# Antibody Fv against a YolD-like family protein from Hymenobacteraceae

Target, a YolD-like family protein (possibly one domain of it): MQTYLNTIPIVEKEQIPALHFGKEDVLTDPEARKRRMWDLNRATSLGNVYQGKVEITFQTADGEQRRVDTTVWAVDEKYMTLKAGCSIPVTSIIGIEFF

Starting Fv, VH then VL, each chain numbered sequentially: VH: QVQLVQSGAEVKKPGSSVKVSCKASGGSIDLDVISWVRQAPGQGLEWMGWILPGFDITNYAQKFQGRVIITADESSNTAYMELNSLKSEDTAVYYCAKLSLLKDPTGTLFNAFVLNIWGQGTMVTVSS VL: DIVLTQTPLSLPVSLGDQASISCRSSQSLVNPFGNSSLHWYLQKPGQSPKLLIYKASTRYSGVPDRFSGSGSGTDFTLKISRVEAEDLGVYFCSQTLDGKPITFGAGTKLELK

Predicted starting complex, target first:
């Protein structure tokens, strides 16, 4: 197993409610922000009709990055809602990986 | 607002195949879930399957498994449904419909997936 | 597959009457968010179905307020408080519970006496 996958820790979705998120958008490029929203909408469709998982990379308030493998249930302008009902602010999301 | 326009009516012989197109305008089908639903004359609605065009993932109703092929072409913004080995009981109007995530007007946190935008329908008649 | 049973199958009315249509599901339609994934459509002759109500009780955009939906879980009702000529046609219930094949009720024909 390659150690490159361990540079950003994976968290369980049950750990997310204890995390704190910053106020500022972690992406400064407007085109990157548009692509993020496009991918979140696709993830929501995948999650709702196929129960497909994605990997979300996000940043906590302390500047640390985390990954979570989960099903996306809903997305609006402010929040992404995961399976189990917890939410991550869209502005804290760095990227979405599709398997 | 997304609109779905389907190909025209077809008359087919038993044992042949039909391929119905469903062109979307006003939005990309890559964000959509496209379902196919049919209705035999004087009968109710029967779901055939859906496609997630952005992922090329399909799911077919068990009744149609092995006979139906649902595809999409992102460059032309068009979904297709092909039904093989046609029989007289396949005579029906075939609809494409968008399965959309609709928000609650009260602003609740989640949405429901609903077949809210329907094509005009394509009559397929199977006769000897 | 989830079976939806509509009653009545035919509902003769006079204009101005109240109409009530029942849909029963073979299993609970409550999704993980606590909503019932049960929807109502009207299909007029020669037309595709049109969405009226989604999530049991939420009116779709442009639907008059004389239409109301109620119920949860397995038992659902569509009511029309005062039937107008434009309301005539076949009403279908449908469910889209996650991970299940989409199914429809057999329909209720609302027609003049």

Everything below is computed, not measured: a structure prediction model supplied the poses, and its interface score, rather than any assay, decided how each variant was judged.

## Step 1: VL F33I and VL D98Q

Where VL F33I and VL D98Q were made together, this binder's predicted affinity climbed, and the double mutant became the reference. F33, in CDR-L1, had rested against target W73, and I33 kept that contact. D98, in CDR-L3, had only grazed target N48 and Q51, whereas Q98 hydrogen-bonded to N48 and packed against it. A neutral amide probably suits this polar patch better than a carboxylate, though the two mutations were not separated.

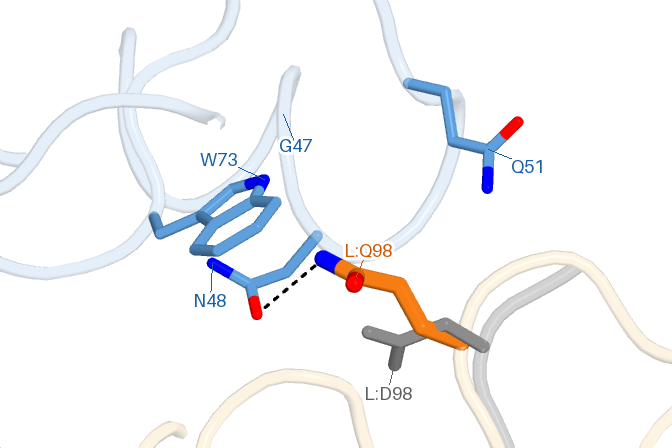
VL D98Q near target G47, N48, Q51 and W73, with the old side chain in gray, the new one in orange and the target's residues in blue. These views use one predicted model apiece and draw its polar contacts as dashes; the description keeps to bonds found in a majority of the models.

## Step 2: VH D30L, L31M, W50Q and L101V

The variant with VH D30L, L31M, W50Q and L101V showed improved predicted binding to the target and became the new reference. In CDR-H1, L30 covered target W38 as D30 had, while M31 kept W38, exchanged R42 for N41, and made a backbone hydrogen bond to S45. In CDR-H2, Q50 gave up W50's packing on V49 and Y50 for a hydrogen bond to Y50, which N59 also reached. In CDR-H3, V101 touched N48 as well as T44. One plausible contribution is the loss of D30's charge beside a tryptophan, but four mutations came at once and none can be credited alone.

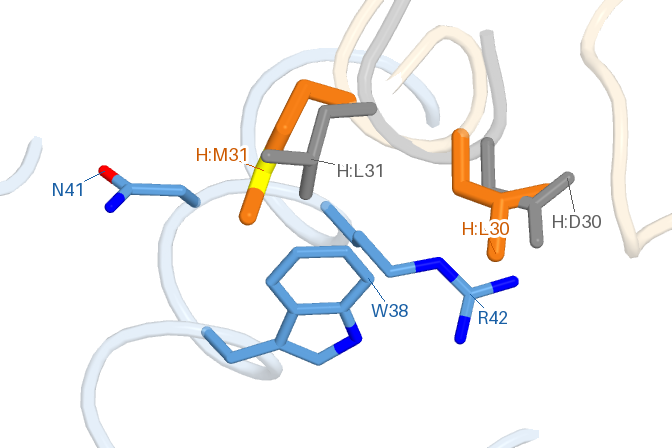
VH L31M and D30L near target W38, N41 and R42.

## Step 3: VH S28Y, G107S and F113I with VL Q98S

If VH S28Y, G107S and F113I are engineered into this binder along with VL Q98S, the target is predicted to find it an essentially unchanged partner. The reference stayed as it was. Y28 met W38 just as S28 had, and I113 held the same N48 and V49 contacts as F113. S107 lost G107's slight approach to D76. The largest change was in CDR-L3, where Q98 had bonded to the backbone of G47 and N48 and to Q51; S98 kept only one hydrogen bond, to the backbone of V49. The contacts do not show what offset that loss.

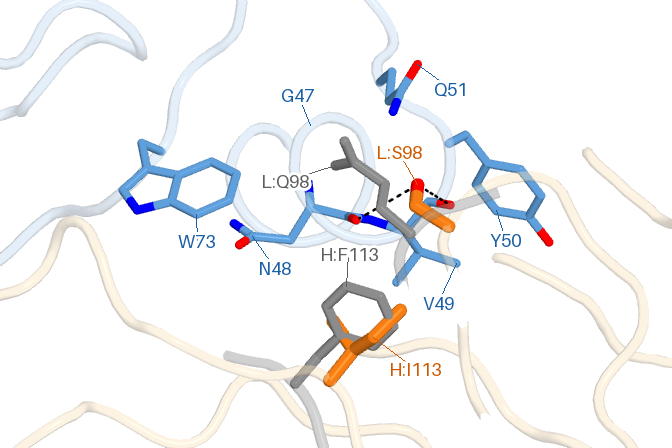
VL Q98S and VH F113I near target G47, N48, V49, Y50, Q51 and W73.

## Step 4: VH T108I

The VH T108I variant was predicted to bind the target about as well as the reference, which was retained. Residue 108 lies in CDR-H3, and neither threonine nor isoleucine made a lasting contact with the target. The only shift was at a distance, where M31 added a contact with R42. A side chain that does not engage the target probably has little direct influence on binding.

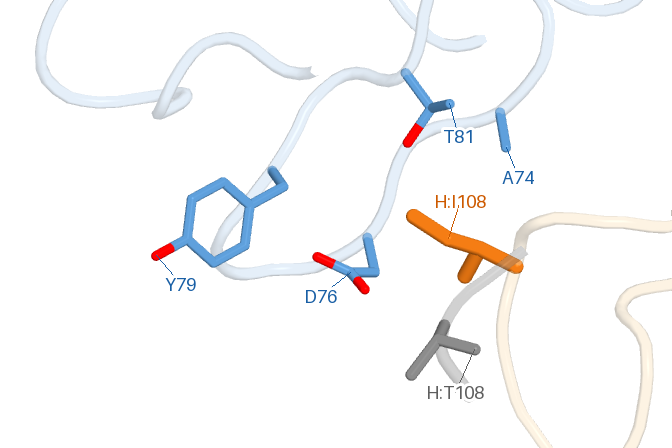
VH T108I near target A74, D76, Y79 and T81.

## Step 5: VH G54Q

Carrying VH G54Q, the binder was predicted to be much weaker than the reference, so the mutation was dropped. G54 sits in CDR-H2, close to target R42 but only lightly in contact with it. With Q54, the model could not place the residue reliably, so there are no new contacts to interpret. Glutamine is far bulkier than glycine, and the likeliest reason is that this spot has little room for a side chain.

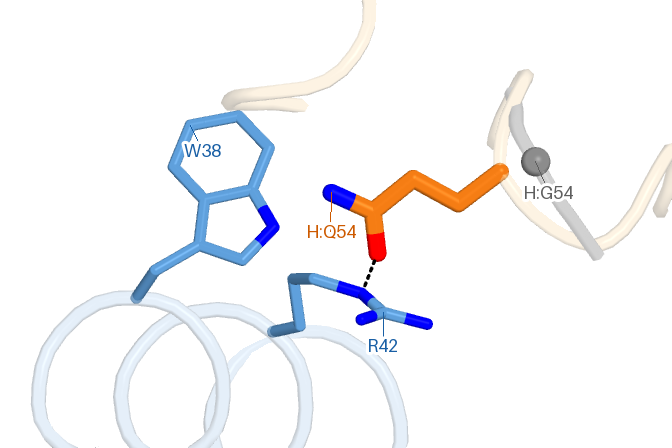
VH G54Q near target W38 and R42.

## Step 6: VH L30R and VL Q98L

Where VH L30R and VL Q98L were made together, this binder's predicted affinity slipped sharply, and the reference stood. L30 had packed on W38, and Q98 had hydrogen-bonded to Q51 and to the backbone of G47 and N48. Neither replacement settled into a trustworthy position. The pair put a charge where a hydrophobic side chain had been and a hydrophobic one where an amide had been, so both swaps may have been poor matches. The step cannot say which mattered more.

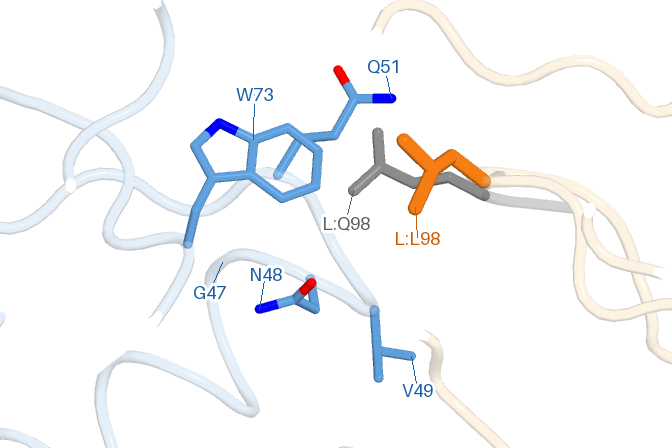
VL Q98L, laid onto the earlier design's pose, near target G47, N48, V49, Q51 and W73.

## Step 7: VH Q50M

The VH Q50M variant showed reduced predicted binding to the target and was not kept. Q50, in CDR-H2, had hydrogen-bonded to Y50; M50 packed on V49 instead. Elsewhere, M31 lost its backbone hydrogen bond to S45 and VL Q98 lost its bond to Q51, while M31 gained R42 and L52 gained V49. Methionine is a poor hydrogen-bonding partner, so the added packing probably did not repay the lost polar contacts.

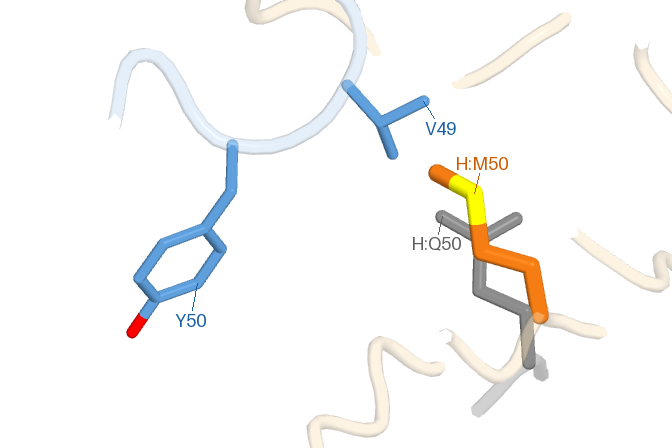
VH Q50M near target V49 and Y50.

## Step 8: VH G54L

If VH G54L is engineered into this binder, the target is predicted to find it a far looser partner. The reference was unchanged. Leucine replaced the same CDR-H2 glycine beside R42, and again the model gave no dependable placement. Glutamine is polar and leucine is not, yet both failed here in prediction, which points to size more than polarity.

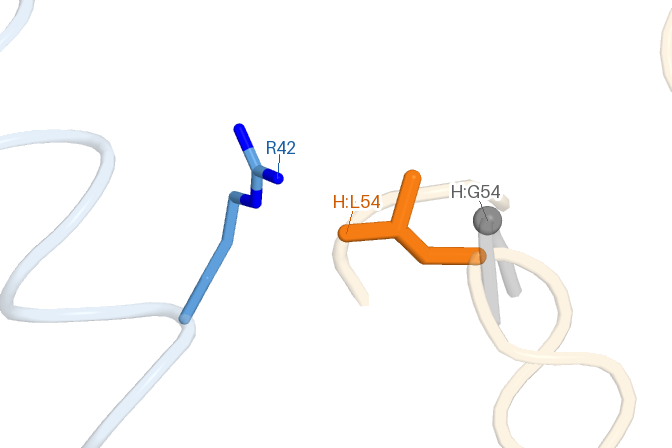
VH G54L near target R42.

## Step 9: VH L109V

The VH L109V variant was predicted to bind the target about as well as the reference, which stayed in place. L109, in CDR-H3, had lightly touched A74 and T81; V109 packed on A74 and let T81 go. Both side chains are nonpolar, so a similar result is reasonable at what looks like a tolerant edge of the interface.

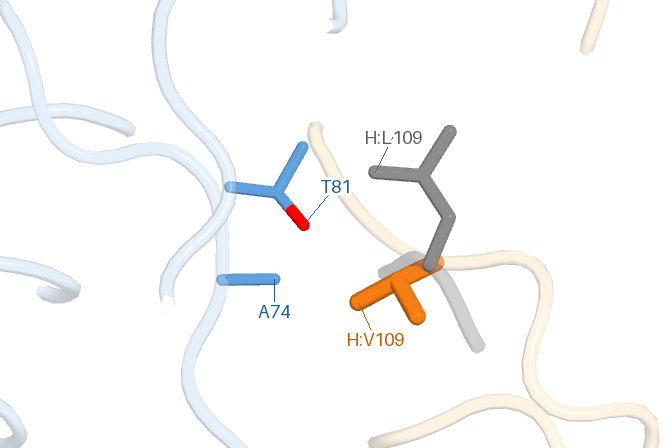
VH L109V near target A74 and T81.

## Step 10: VH L30R and V33P with VL T58N and Q98L

Carrying VH L30R and V33P with VL T58N and Q98L, the binder was predicted to be much weaker than the reference, and it was set aside. The starting contacts were L30 on W38, V33 on V49, and Q98 on G47, N48 and Q51; T58, in CDR-L2, had no steady contact. None of the four new residues was placed with confidence. L30R and Q98L had already failed as a pair in prediction, and may account for this result too. It says nothing firm about V33P or T58N.

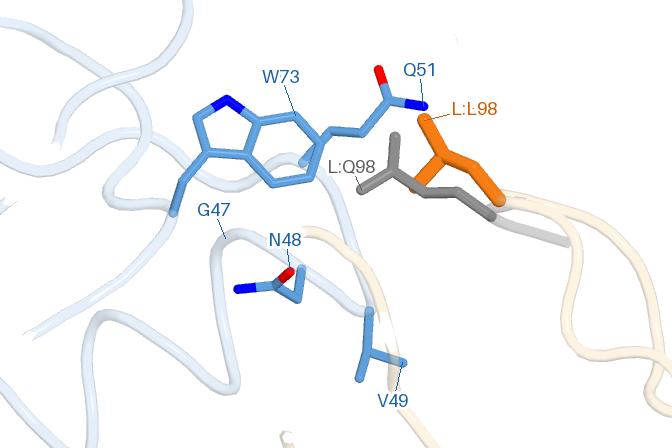
VL Q98L, laid onto the earlier design's pose, near target G47, N48, V49, Q51 and W73.

## Step 11: VH G54A

Where VH G54A was made, this binder's predicted affinity slipped a long way, and glycine was retained. Alanine adds only a methyl group, yet the model again could not settle the residue near R42. Even a minimal side chain seems to be too much at this position, although without a reliable pose that remains an inference.

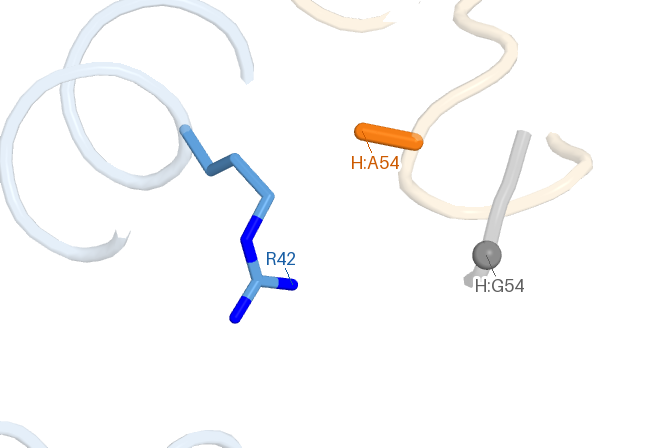
VH G54A near target R42.

## Step 12: VH L52F

The VH L52F variant showed improved predicted binding to the target and became the reference. L52, in CDR-H2, had packed on L46 and Y50; F52 kept both and added S45. The change had costs, since M31 lost its backbone hydrogen bond to S45 and V33 no longer packed on V49. The larger aromatic ring probably fills this part of the surface more fully.

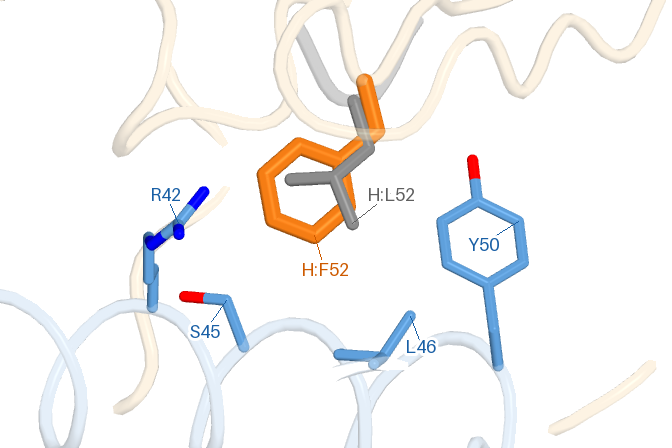
VH L52F near target R42, S45, L46 and Y50.

## Step 13: VH V33P

If VH V33P is engineered into this binder, the target is predicted to find it a tighter partner, and this variant became the reference. V33, in CDR-H1, had been left with only a glancing approach to V49 and Y50. P33 packed on V49, while its neighbors M31, through its backbone, and D32 both hydrogen-bonded to S45. A compact nonpolar residue suits V49, and the new bonds to S45 may also have helped.

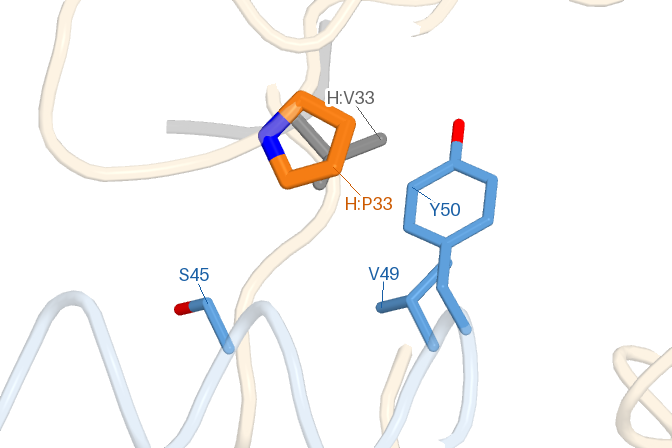
VH V33P near target S45, V49 and Y50.

## Step 14: VH P33G

The VH P33G variant was predicted to bind the target far less avidly than the reference, so P33 stayed. G33 made no steady contact, and M31's backbone bond to S45 disappeared. G54 gained a backbone hydrogen bond to R42 and VL Q98 packed on N48, but these did not compensate. Glycine has no side chain to offer V49, which is the simplest explanation.

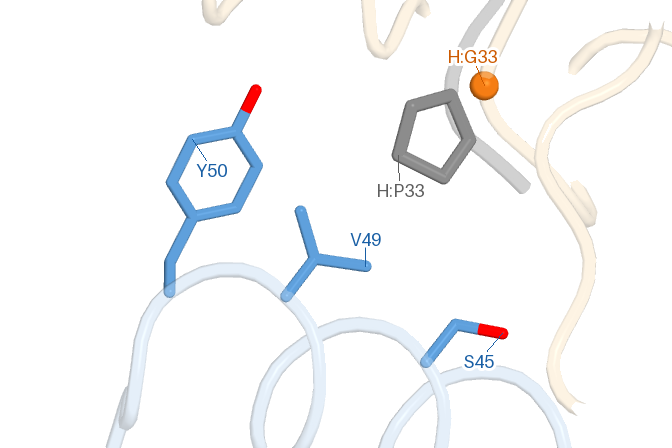
VH P33G near target S45, V49 and Y50.

## Step 15: VH L30D and V101L

Carrying VH L30D and V101L, the binder was predicted to be weaker than the reference, which was kept. Both mutations restored residues from the starting design. D30 still met W38, and L101 held T44 but lost N48, while F113 gained S45 and VL Q98 packed on N48. A charged residue is probably a poorer match for W38 than leucine, but the two changes were not tested apart.

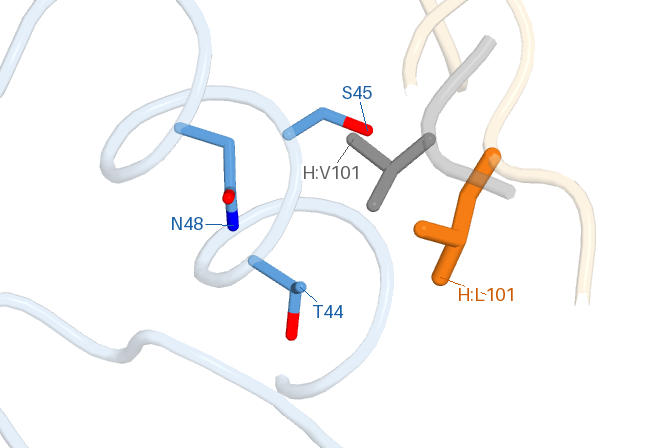
VH V101L near target T44, S45 and N48.

## The best design

The best design was the one reached with VH V33P, built on the mutations carried forward from steps 1, 2 and 12. It was predicted to be far better than the start, with a confidently modelled interface.

Final Fv, VH then VL: VH: QVQLVQSGAEVKKPGSSVKVSCKASGGSILMDPISWVRQAPGQGLEWMGQIFPGFDITNYAQKFQGRVIITADESSNTAYMELNSLKSEDTAVYYCAKLSVLKDPTGTLFNAFVLNIWGQGTMVTVSS VL: DIVLTQTPLSLPVSLGDQASISCRSSQSLVNPIGNSSLHWYLQKPGQSPKLLIYKASTRYSGVPDRFSGSGSGTDFTLKISRVEAEDLGVYFCSQTLQGKPITFGAGTKLELK

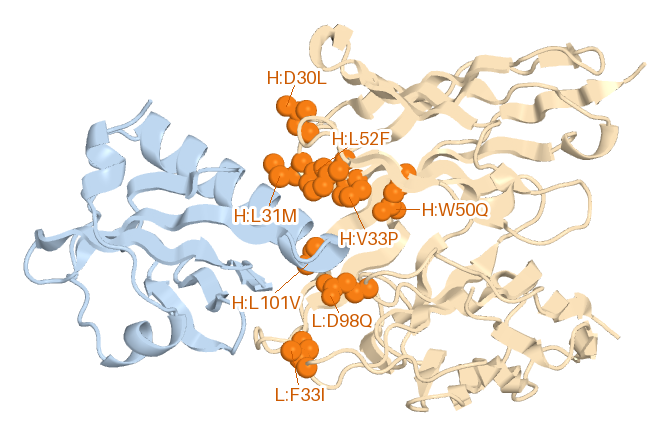
The whole final complex, with the target in pale blue, the binder in pale orange, and side chains that differ from the start as orange spheres.

## What this target wants from a binder

The predictions favor a mostly nonpolar VH surface over the helical stretch from W38 to Y50, with polar groups at chosen points. At VH 30, leucine against W38 is the favored choice; arginine and aspartate appeared only in weaker combinations, so the case against them is suggestive. VH 33 needs a nonpolar side chain for V49, with proline preferred to valine and glycine strongly disfavored. VH 52 favors a large aromatic over S45, L46 and Y50. F55, on R42, L46 and F98, looks important in the model but was never varied.

Polar contacts matter at the edges. VH Q50 bonds to Y50, and methionine there was predicted to be worse. VL 98 appears to favor a polar, uncharged residue near N48 and Q51: glutamine was kept and serine was tolerated in a mixed variant, while leucine was seen only alongside L30R in failing ones.

The clearest warning concerns VH G54. Glutamine, leucine and alanine were each tested alone, and each was predicted to be far worse, so this glycine is best left untouched. VH 108 and 109 tolerated the single changes tried, which makes them safer places to vary.